Client: The site on this cytosolic fructose-1,6-bisphosphatase from Stramenopiles mixes greasy side chains with small polar and charged ones, across helices and a strand edge. How does a minibinder cover the grease without stranding polar groups?

The target is MATERNADLSVLFSSIELACKVIASSVRRAGLTGLYGLDGSENATGDQVKKLDVLANDVFINALKFSTKIEVMVSEEEVEPVCVENDSSGTKYCIAFDPLDGLSNIDCNVSTGTIFGIYHREAAQPGGFKDILQPGRDLVAAGYCMYGSSTQLVLTWGKGVHCFTLDPTIGAFILSHKDMRIPENPKTIYSCNEGNYAHWDKASKAFVDECKNKPTPYNARYVGSMVSDIHRTILYGGIYLYPGSDKSKDGKLRLLYEGNPMSFIMEQAGGASTTGTERVLDLCPTHIHQRSPIFLGCKRDVQRVIELYKQHGQN

The starting binder is MTFKELKEKAEKSPNGFTLLHFVIVEFRDDEPEEGDKVYKEVKEFLKKQHDYFVKKFGLDEETQKEIRN

Predicted starting complex, target first:
Amino acid sequence: MATERNADLSVLFSSIELACKVIASSVRRAGLTGLYGLDGSENATGDQVKKLDVLANDVFINALKFSTKIEVMVSEEEVEPVCVENDSSGTKYCIAFDPLDGLSNIDCNVSTGTIFGIYHREAAQPGGFKDILQPGRDLVAAGYCMYGSSTQLVLTWGKGVHCFTLDPTIGAFILSHKDMRIPENPKTIYSCNEGNYAHWDKASKAFVDECKNKPTPYNARYVGSMVSDIHRTILYGGIYLYPGSDKSKDGKLRLLYEGNPMSFIMEQAGGASTTGTERVLDLCPTHIHQRSPIFLGCKRDVQRVIELYKQHGQN
Amino acid sequence: MTFKELKEKAEKSPNGFTLLHFVIVEFRDDEPEEGDKVYKEVKEFLKKQHDYFVKKFGLDEETQKEIRN
Repeated sequence: MATERNADLSVLFSSIELACKVIASSVRRAGLTGLYGLDGSENATGDQVKKLDVLANDVFINALKFSTKIEVMVSEEEVEPVCVENDSSGTKYCIAFDPLDGLSNIDCNVSTGTIFGIYHREAAQPGGFKDILQPGRDLVAAGYCMYGSSTQLVLTWGKGVHCFTLDPTIGAFILSHKDMRIPENPKTIYSCNEGNYAHWDKASKAFVDECKNKPTPYNARYVGSMVSDIHRTILYGGIYLYPGSDKSKDGKLRLLYEGNPMSFIMEQAGGASTTGTERVLDLCPTHIHQRSPIFLGCKRDVQRVIELYKQHGQN
Repeated sequence: MTFKELKEKAEKSPNGFTLLHFVIVEFRDDEPEEGDKVYKEVKEFLKKQHDYFVKKFGLDEETQKEIRN
């Protein structure tokens, strides 16, 4: 029944919200580790001190288990899927998530984030982790939480993209931007790690070369925080890219818990996402940790990448 | 605040709602009394979950203030 399904999603989103608030508190205090926090220890021996990525993963898994709505979990921090059987009635889901993306940014105080994608669990087959190996176009919901100067949770369930800002004084995410979309006149910004340029294929090099050599060149913006660079791309337009290279043909980004959630959000915001040769959301995943080249942003720029791949091939 | 009052407020100015309020408004556009029921049920569930988390993770009082809803 639609009412029961909506209650199930409301429980699930609220459980994710709780996890993100706990993670946000821990990230905010990262420079004070050992004085306060979620590690449960104050002593100098460090017996209970967990690294932030381990803690974030534990927080997320426990919130999702307690929700009773998730039966299959894939985490960036877990080699194997986590499968949970529940006797509760109602709609069941699978979730793929990266509980703390950009951990290396903690030491230099650059934003980190949580990224997640949620699928309906179609079959009532016990223990079947393959139920999560769905194309991204079948996502029921996706989101990210950006742990920056403000903590912002961006969420979609297929009816627009909505941004909530954490007010820690009341312990709540507050809607700050309903129906967030790429502007009709998107800015000309490209975003990538150009340190890898020499290793890119011809199409990726050509795209970035074009951005630089236009009569009015694109601006380069690359914070090195996936959630931050993509959040800006939704707000201003432009393109974010992590191409394949001669050292890593499938690139760096993980399909299930980075590429697909962000591509779904981008398309819901009026943008597009490609591998260069395929729509990202049409990829059929065969492995839970598989990688994919990703080019996402406003339709203008993504379409140009597609054209260049037709001209140059994948090398 | 009732679901009907939330919908009327959201139609004028949707910014400022909590996540749970907004999700319910967007999911419950056809049944005002059902929205109030779902909100109450989810809030009761969340209280149990928060209590569990405080114990499970040993959350200090400062963290508890930051997540209380």

Consultant: We can follow that mutation by mutation. Every structure and binding verdict here comes from computation, with no experiment behind it. Each round is compared with the baseline, the best design so far.

Client: Take L46G with L59Q. Binder Leu46 rests on target Ser14, and binder Leu59 on target Val22.

Consultant: The pair underperforms badly in silico. Gly46 hardly reaches Ser14, and Gln59 finds no lasting partner. Lost packing probably hurts, and glycine may loosen the helix, but the two effects can't be separated.

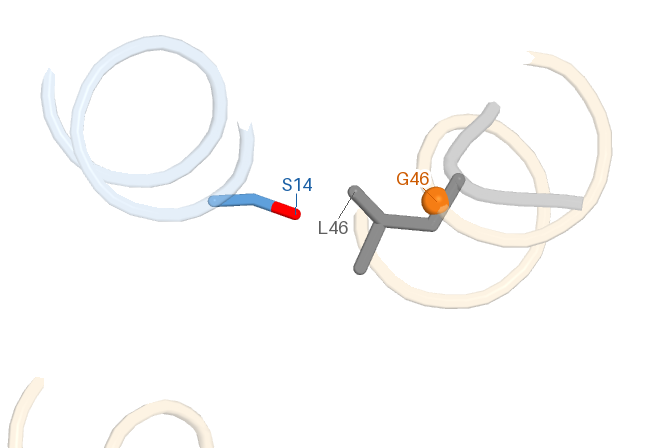
L46G beside target Ser14, with the old side chain gray, the new one orange and target residues blue. In every panel, a dashed line is a polar contact in that particular model; the description keeps to bonds found in a majority of the models.

Client: What about F17L? Binder Phe17 hydrogen-bonds to target Leu175, backbone to backbone.

Consultant: It is superior by the score and enters the baseline. Leu17 keeps that bond and adds nothing, so the contacts don't explain the gain.

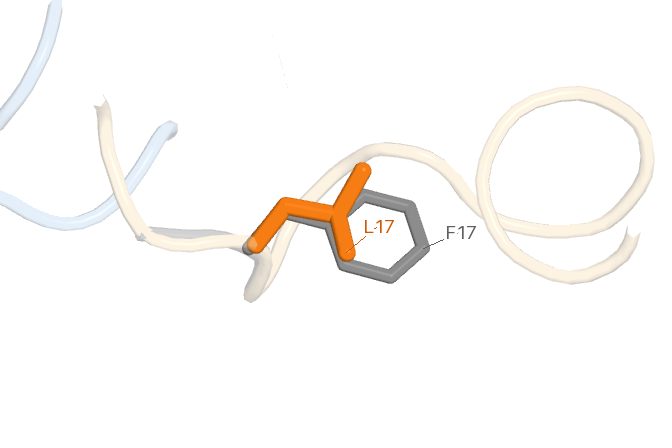
F17L, with no target residue near enough to draw.

Client: And G16W? Binder Gly16 also pairs with the backbone of target Leu175.

Consultant: That is computed to be strongly unfavorable. The hydrogen bond goes, and Trp16 only grazes target Ile174 and Leu175. The loop probably needs glycine's small size or flexibility to meet the strand.

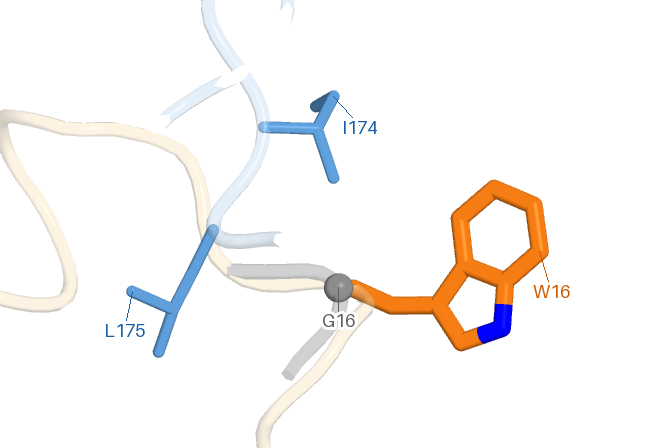
G16W with target Ile174 and Leu175.

Client: Next, L19Y with E62W. Binder Leu19 touches target Phe13, Glu17 and Phe164 and bonds to Phe173's backbone; binder Glu62 lies against target Arg29.

Consultant: These are far inferior by the score. Trp62 still meets Arg29, but Tyr19 has no stable contact, the binder shifts, and its backbone bonds to target Leu175 disappear. Tyrosine may be too bulky here, though neither mutation is tested alone.

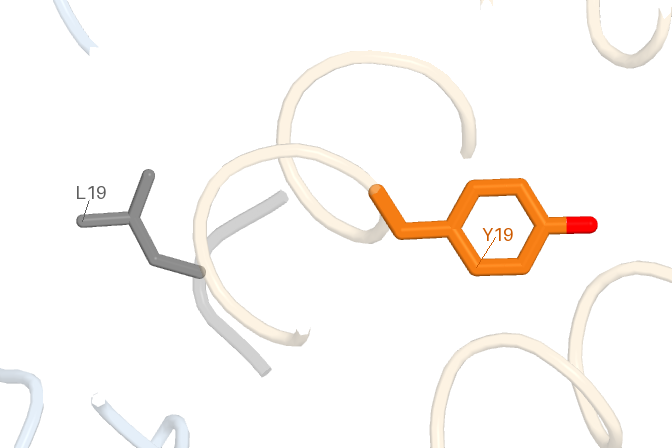
L19Y, with the old binder laid onto the new pose and no target residue close enough to draw.

Client: How about G16R with N69V? Binder Gly16 pairs with target Leu175, and binder Asn69 with the backbone of target Ile170 and Gly171.

Consultant: The combination underperforms in silico. Arg16 merely brushes target Ile174, and Val69 holds nothing consistently. Both lose their backbone bonds, so the blame is uncertain, but the result fits a need for glycine at 16.

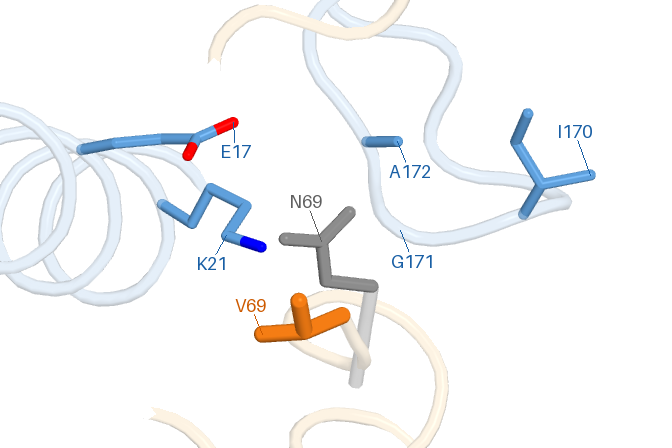
N69V near target Glu17, Lys21, Ile170, Gly171 and Ala172.

Client: What does F53Y do? Binder Phe53 nestles among target Leu18, Val22, Val59, Asn62 and Ala63.

Consultant: It is computed to be unfavorable. Tyr53 keeps those neighbors and even hydrogen-bonds to the backbone of Val59 and Ala63. Those bonds may not repay stripping water from a hydroxyl in a largely nonpolar pocket.

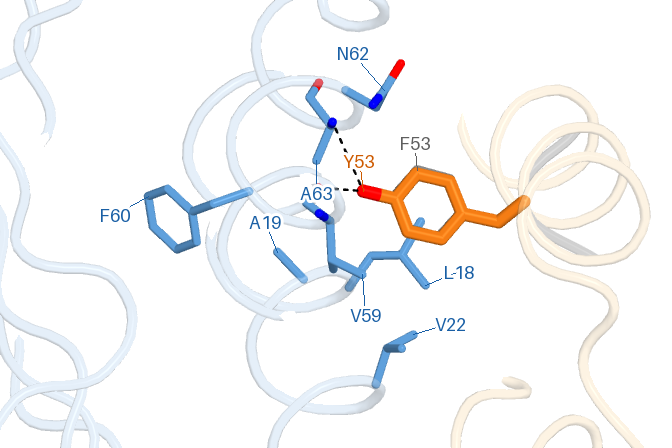
F53Y among target Leu18, Val22, Val59, Asn62 and Ala63.

Client: And N69Q alone, where binder Asn69 bonds to target Ile170 and Gly171?

Consultant: The score is about level, so the baseline stays. Gln69 trades those bonds for contact with target Ala172. This end seems tolerant, which casts more suspicion on G16R in the earlier pair.

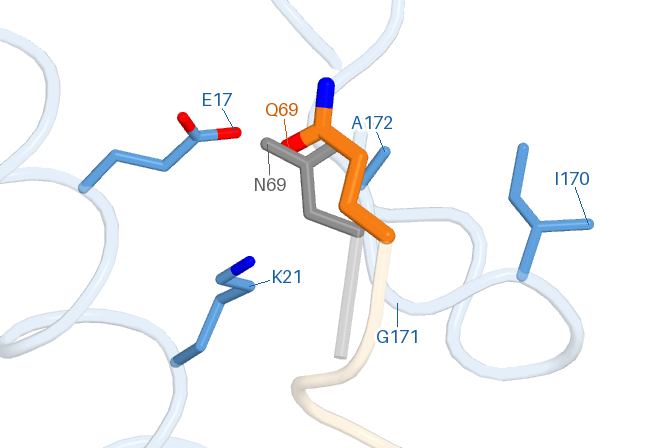
N69Q near target Ile170, Gly171 and Ala172.

Client: Consider V23E. Binder Val23 sits against target Ser10, Phe13 and Trp157.

Consultant: It underperforms in silico by a wide margin. Glu23 keeps Trp157 and forms a salt bridge with target Lys178, but the binder moves and loses its backbone bonds to target Leu175. The aromatic patch likely resists burying a charge.

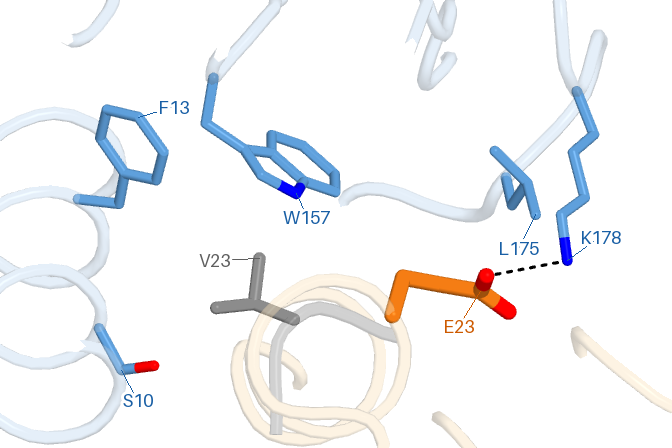
V23E with target Ser10, Phe13, Trp157, Leu175 and Lys178.

Client: What of Q49R with K65R? Binder Gln49 hydrogen-bonds to target Ser15 and Ala63 and touches Leu18 and Phe66; binder Lys65 skims the target loop around Pro168.

Consultant: Together they are inferior by the score. Arg49 keeps Leu18 and Phe66 but bonds to target Ser14 instead, which binder Leu46 stops touching. Arg65 stays peripheral. A long, charged side chain may fit poorly at 49, though it isn't tested separately.

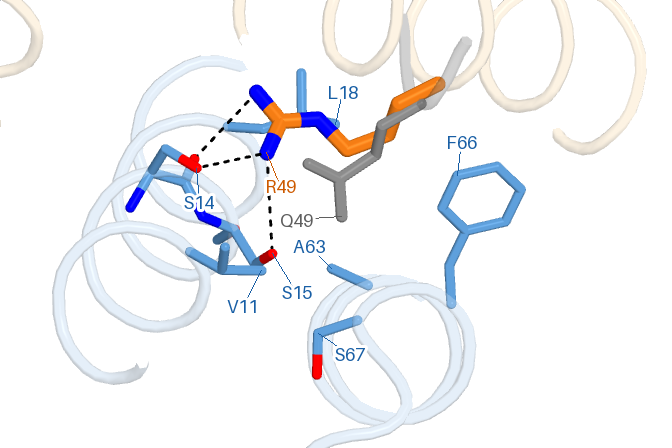
Q49R with target Ser14, Ser15, Leu18, Ala63 and Phe66.

Client: Then L17Y with F27W? Binder Leu17 bonds to target Leu175's backbone, and binder Phe27 touches target Asn6, Leu9, Phe13 and Trp157.

Consultant: This design is computed to be unfavorable. Tyr17 keeps its bond and adds packing on Leu175. Trp27 reaches target Ala2 and Arg5 but leaves Phe13. Either could be responsible; leucine has already beaten another aromatic ring at 17.

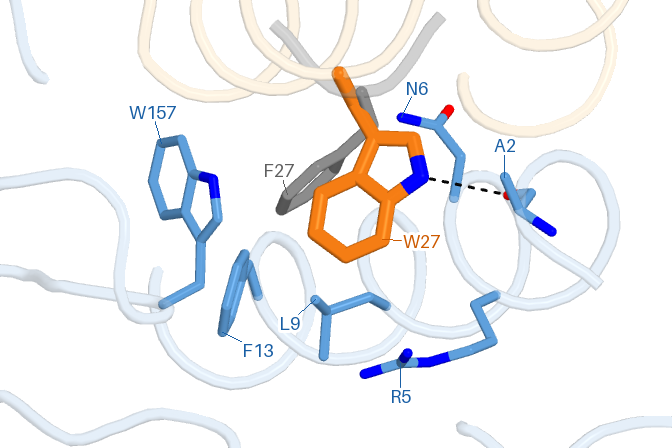
F27W with target Ala2, Arg5, Asn6, Leu9, Phe13 and Trp157.

Client: Now L46K with Q49L. Binder Leu46 covers target Ser14, while binder Gln49 bonds to target Ser15 and Ala63 beside Leu18 and Phe66.

Consultant: The pair outperforms the baseline in silico, and both carry forward. Lys46 still covers Ser14 and adds a salt bridge to target Glu17. Leu49 gives up the hydrogen bonds but lies against Ser15, Leu18 and Phe66. Plausibly, charge now meets charge and grease meets grease, though neither earns the credit alone.

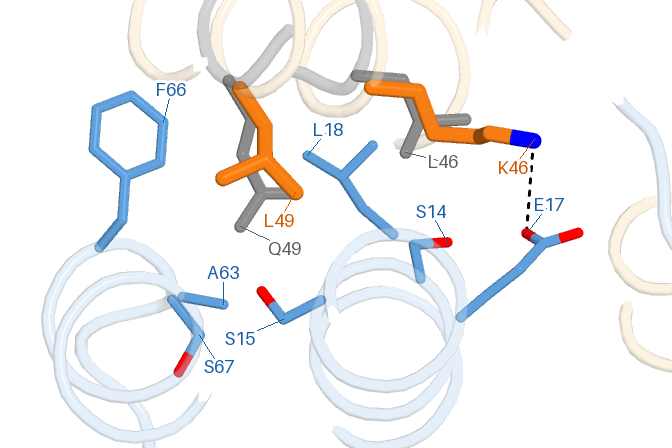
Q49L and L46K with target Ser14, Ser15, Glu17, Leu18 and Phe66.

Client: And N69S? Binder Asn69 bonds to the backbone of target Ile170 and Gly171.

Consultant: It is computed to be roughly neutral and isn't kept. Ser69 preserves both bonds and touches target Ala172, again suggesting a tolerant terminus.

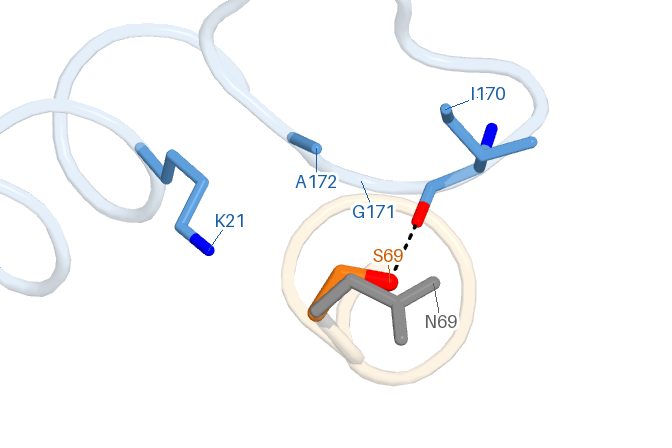
N69S near target Lys21, Ile170, Gly171 and Ala172.

Client: What happens with E66K? Binder Glu66 hydrogen-bonds to target Ser25 and forms a salt bridge with Arg28.

Consultant: The two designs about tie in silico, leaving the baseline in place. Lys66 loses both interactions and only skirts the target. Perhaps water competes so well at this edge that they add little.

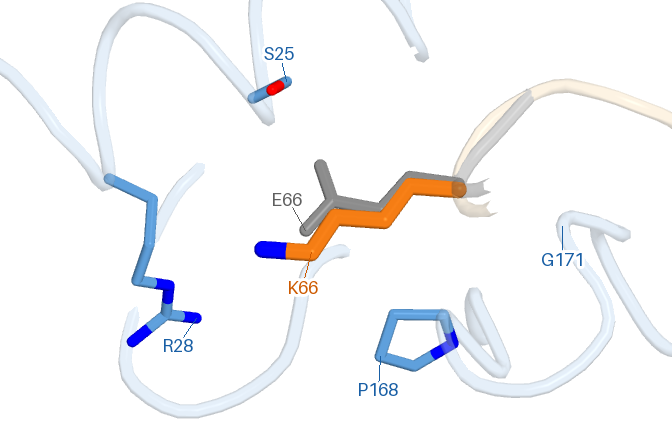
E66K with target Ser25, Arg28, Pro168 and Gly171.

Client: Take F27N with E62D. Binder Phe27 touches target Asn6, Leu9, Ser10, Phe13 and Trp157; binder Glu62 leans on target Arg29.

Consultant: The score scarcely moves, and neither is adopted. Asn27 keeps only Trp157, now with a hydrogen bond, and Asp62 hardly reaches Arg29. That bond may offset the lost packing, but the contacts don't settle it.

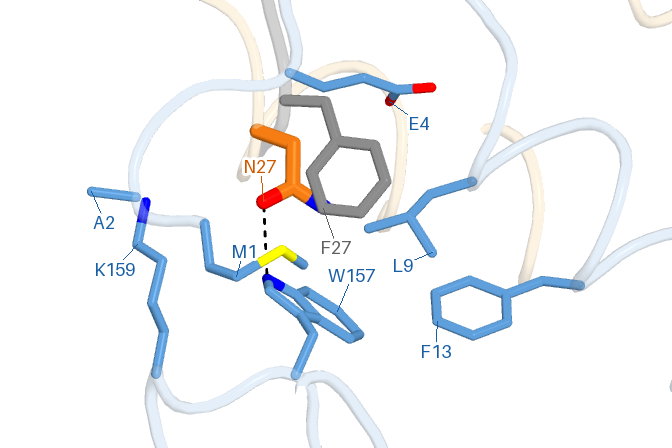
F27N with target Leu9, Phe13 and Trp157 among the residues drawn.

Client: How does R28F fare? Binder Arg28 touches target Thr3.

Consultant: It is computed to be favorable and joins the baseline. Phe28 lies on target Asn6 and Ala7, while binder Glu31 picks up Thr3 and binder Glu26 bridges to target Lys178. A flat ring probably covers this helix surface better than a flexible, charged chain.

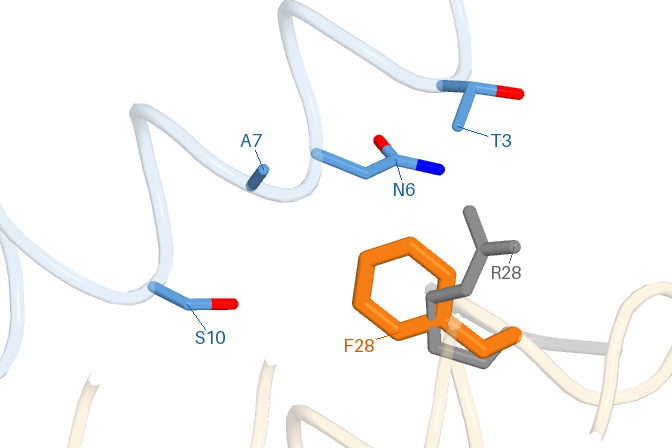
R28F with target Thr3, Asn6, Ala7 and Ser10.

Client: And F27I with L59I? Binder Phe27 contacts target Asn6, Leu9, Phe13 and Trp157, and binder Leu59 contacts target Val22.

Consultant: They are inferior by the score, so they are dropped. Ile27 loses Leu9 and Phe13, Ile59 nearly loses Val22, and binder Thr63 no longer bonds to target Ser25. Since the Asn27 design sheds similar packing without penalty, position 59 may matter, but that is unproven.

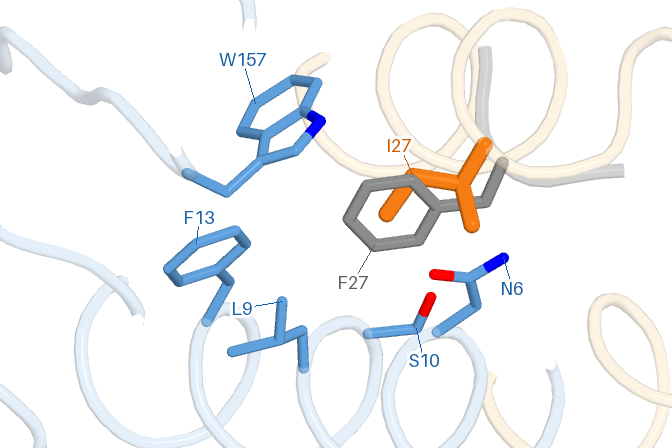
F27I with target Asn6, Leu9, Ser10, Phe13 and Trp157.

Client: Which design comes out best overall?

Consultant: The one carrying F17L, R28F, L46K and Q49L. It is far superior to the start by the score, with a confidently predicted interface.

Its sequence is MTFKELKEKAEKSPNGLTLLHFVIVEFFDDEPEEGDKVYKEVKEFKKKLHDYFVKKFGLDEETQKEIRN

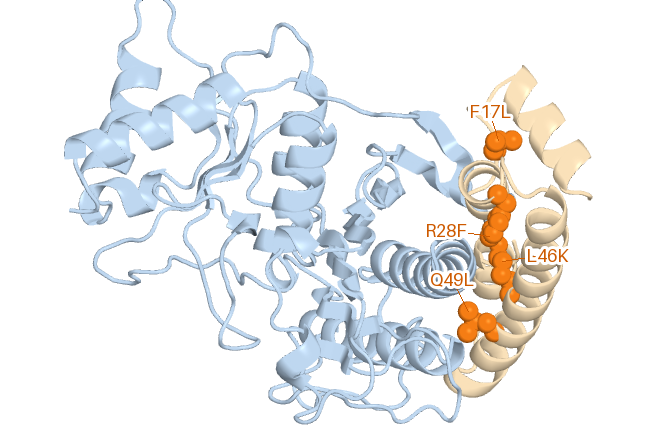
The final complex, with the target pale blue, the binder pale orange and side chains that differ from the start as orange spheres.

Client: So what does this target want from a binder?

Consultant: The predictions favor backbone pairing with target Leu175, using glycine at binder position 16 and leucine rather than a ring at 17. They favor nonpolar side chains at the center: binder Leu19, Phe22 and Val23 over the patch formed by target Phe13, Trp157 and Phe164, and binder Phe53 by target Leu18 and Val22. Binder Phe28 suits target Asn6 and Ala7. Binder Lys46 facing target Glu17 is favored together with binder Leu49 against target Phe66.

They disfavor bulk at binder position 16, charge at 23 and a hydroxyl at 53. Paired mutations also caution against tyrosine at 19, glycine at 46, arginine at 49 and replacing Leu59. Binder positions 66 and 69 look forgiving, and an extra hydrogen bond or salt bridge doesn't by itself improve predicted binding.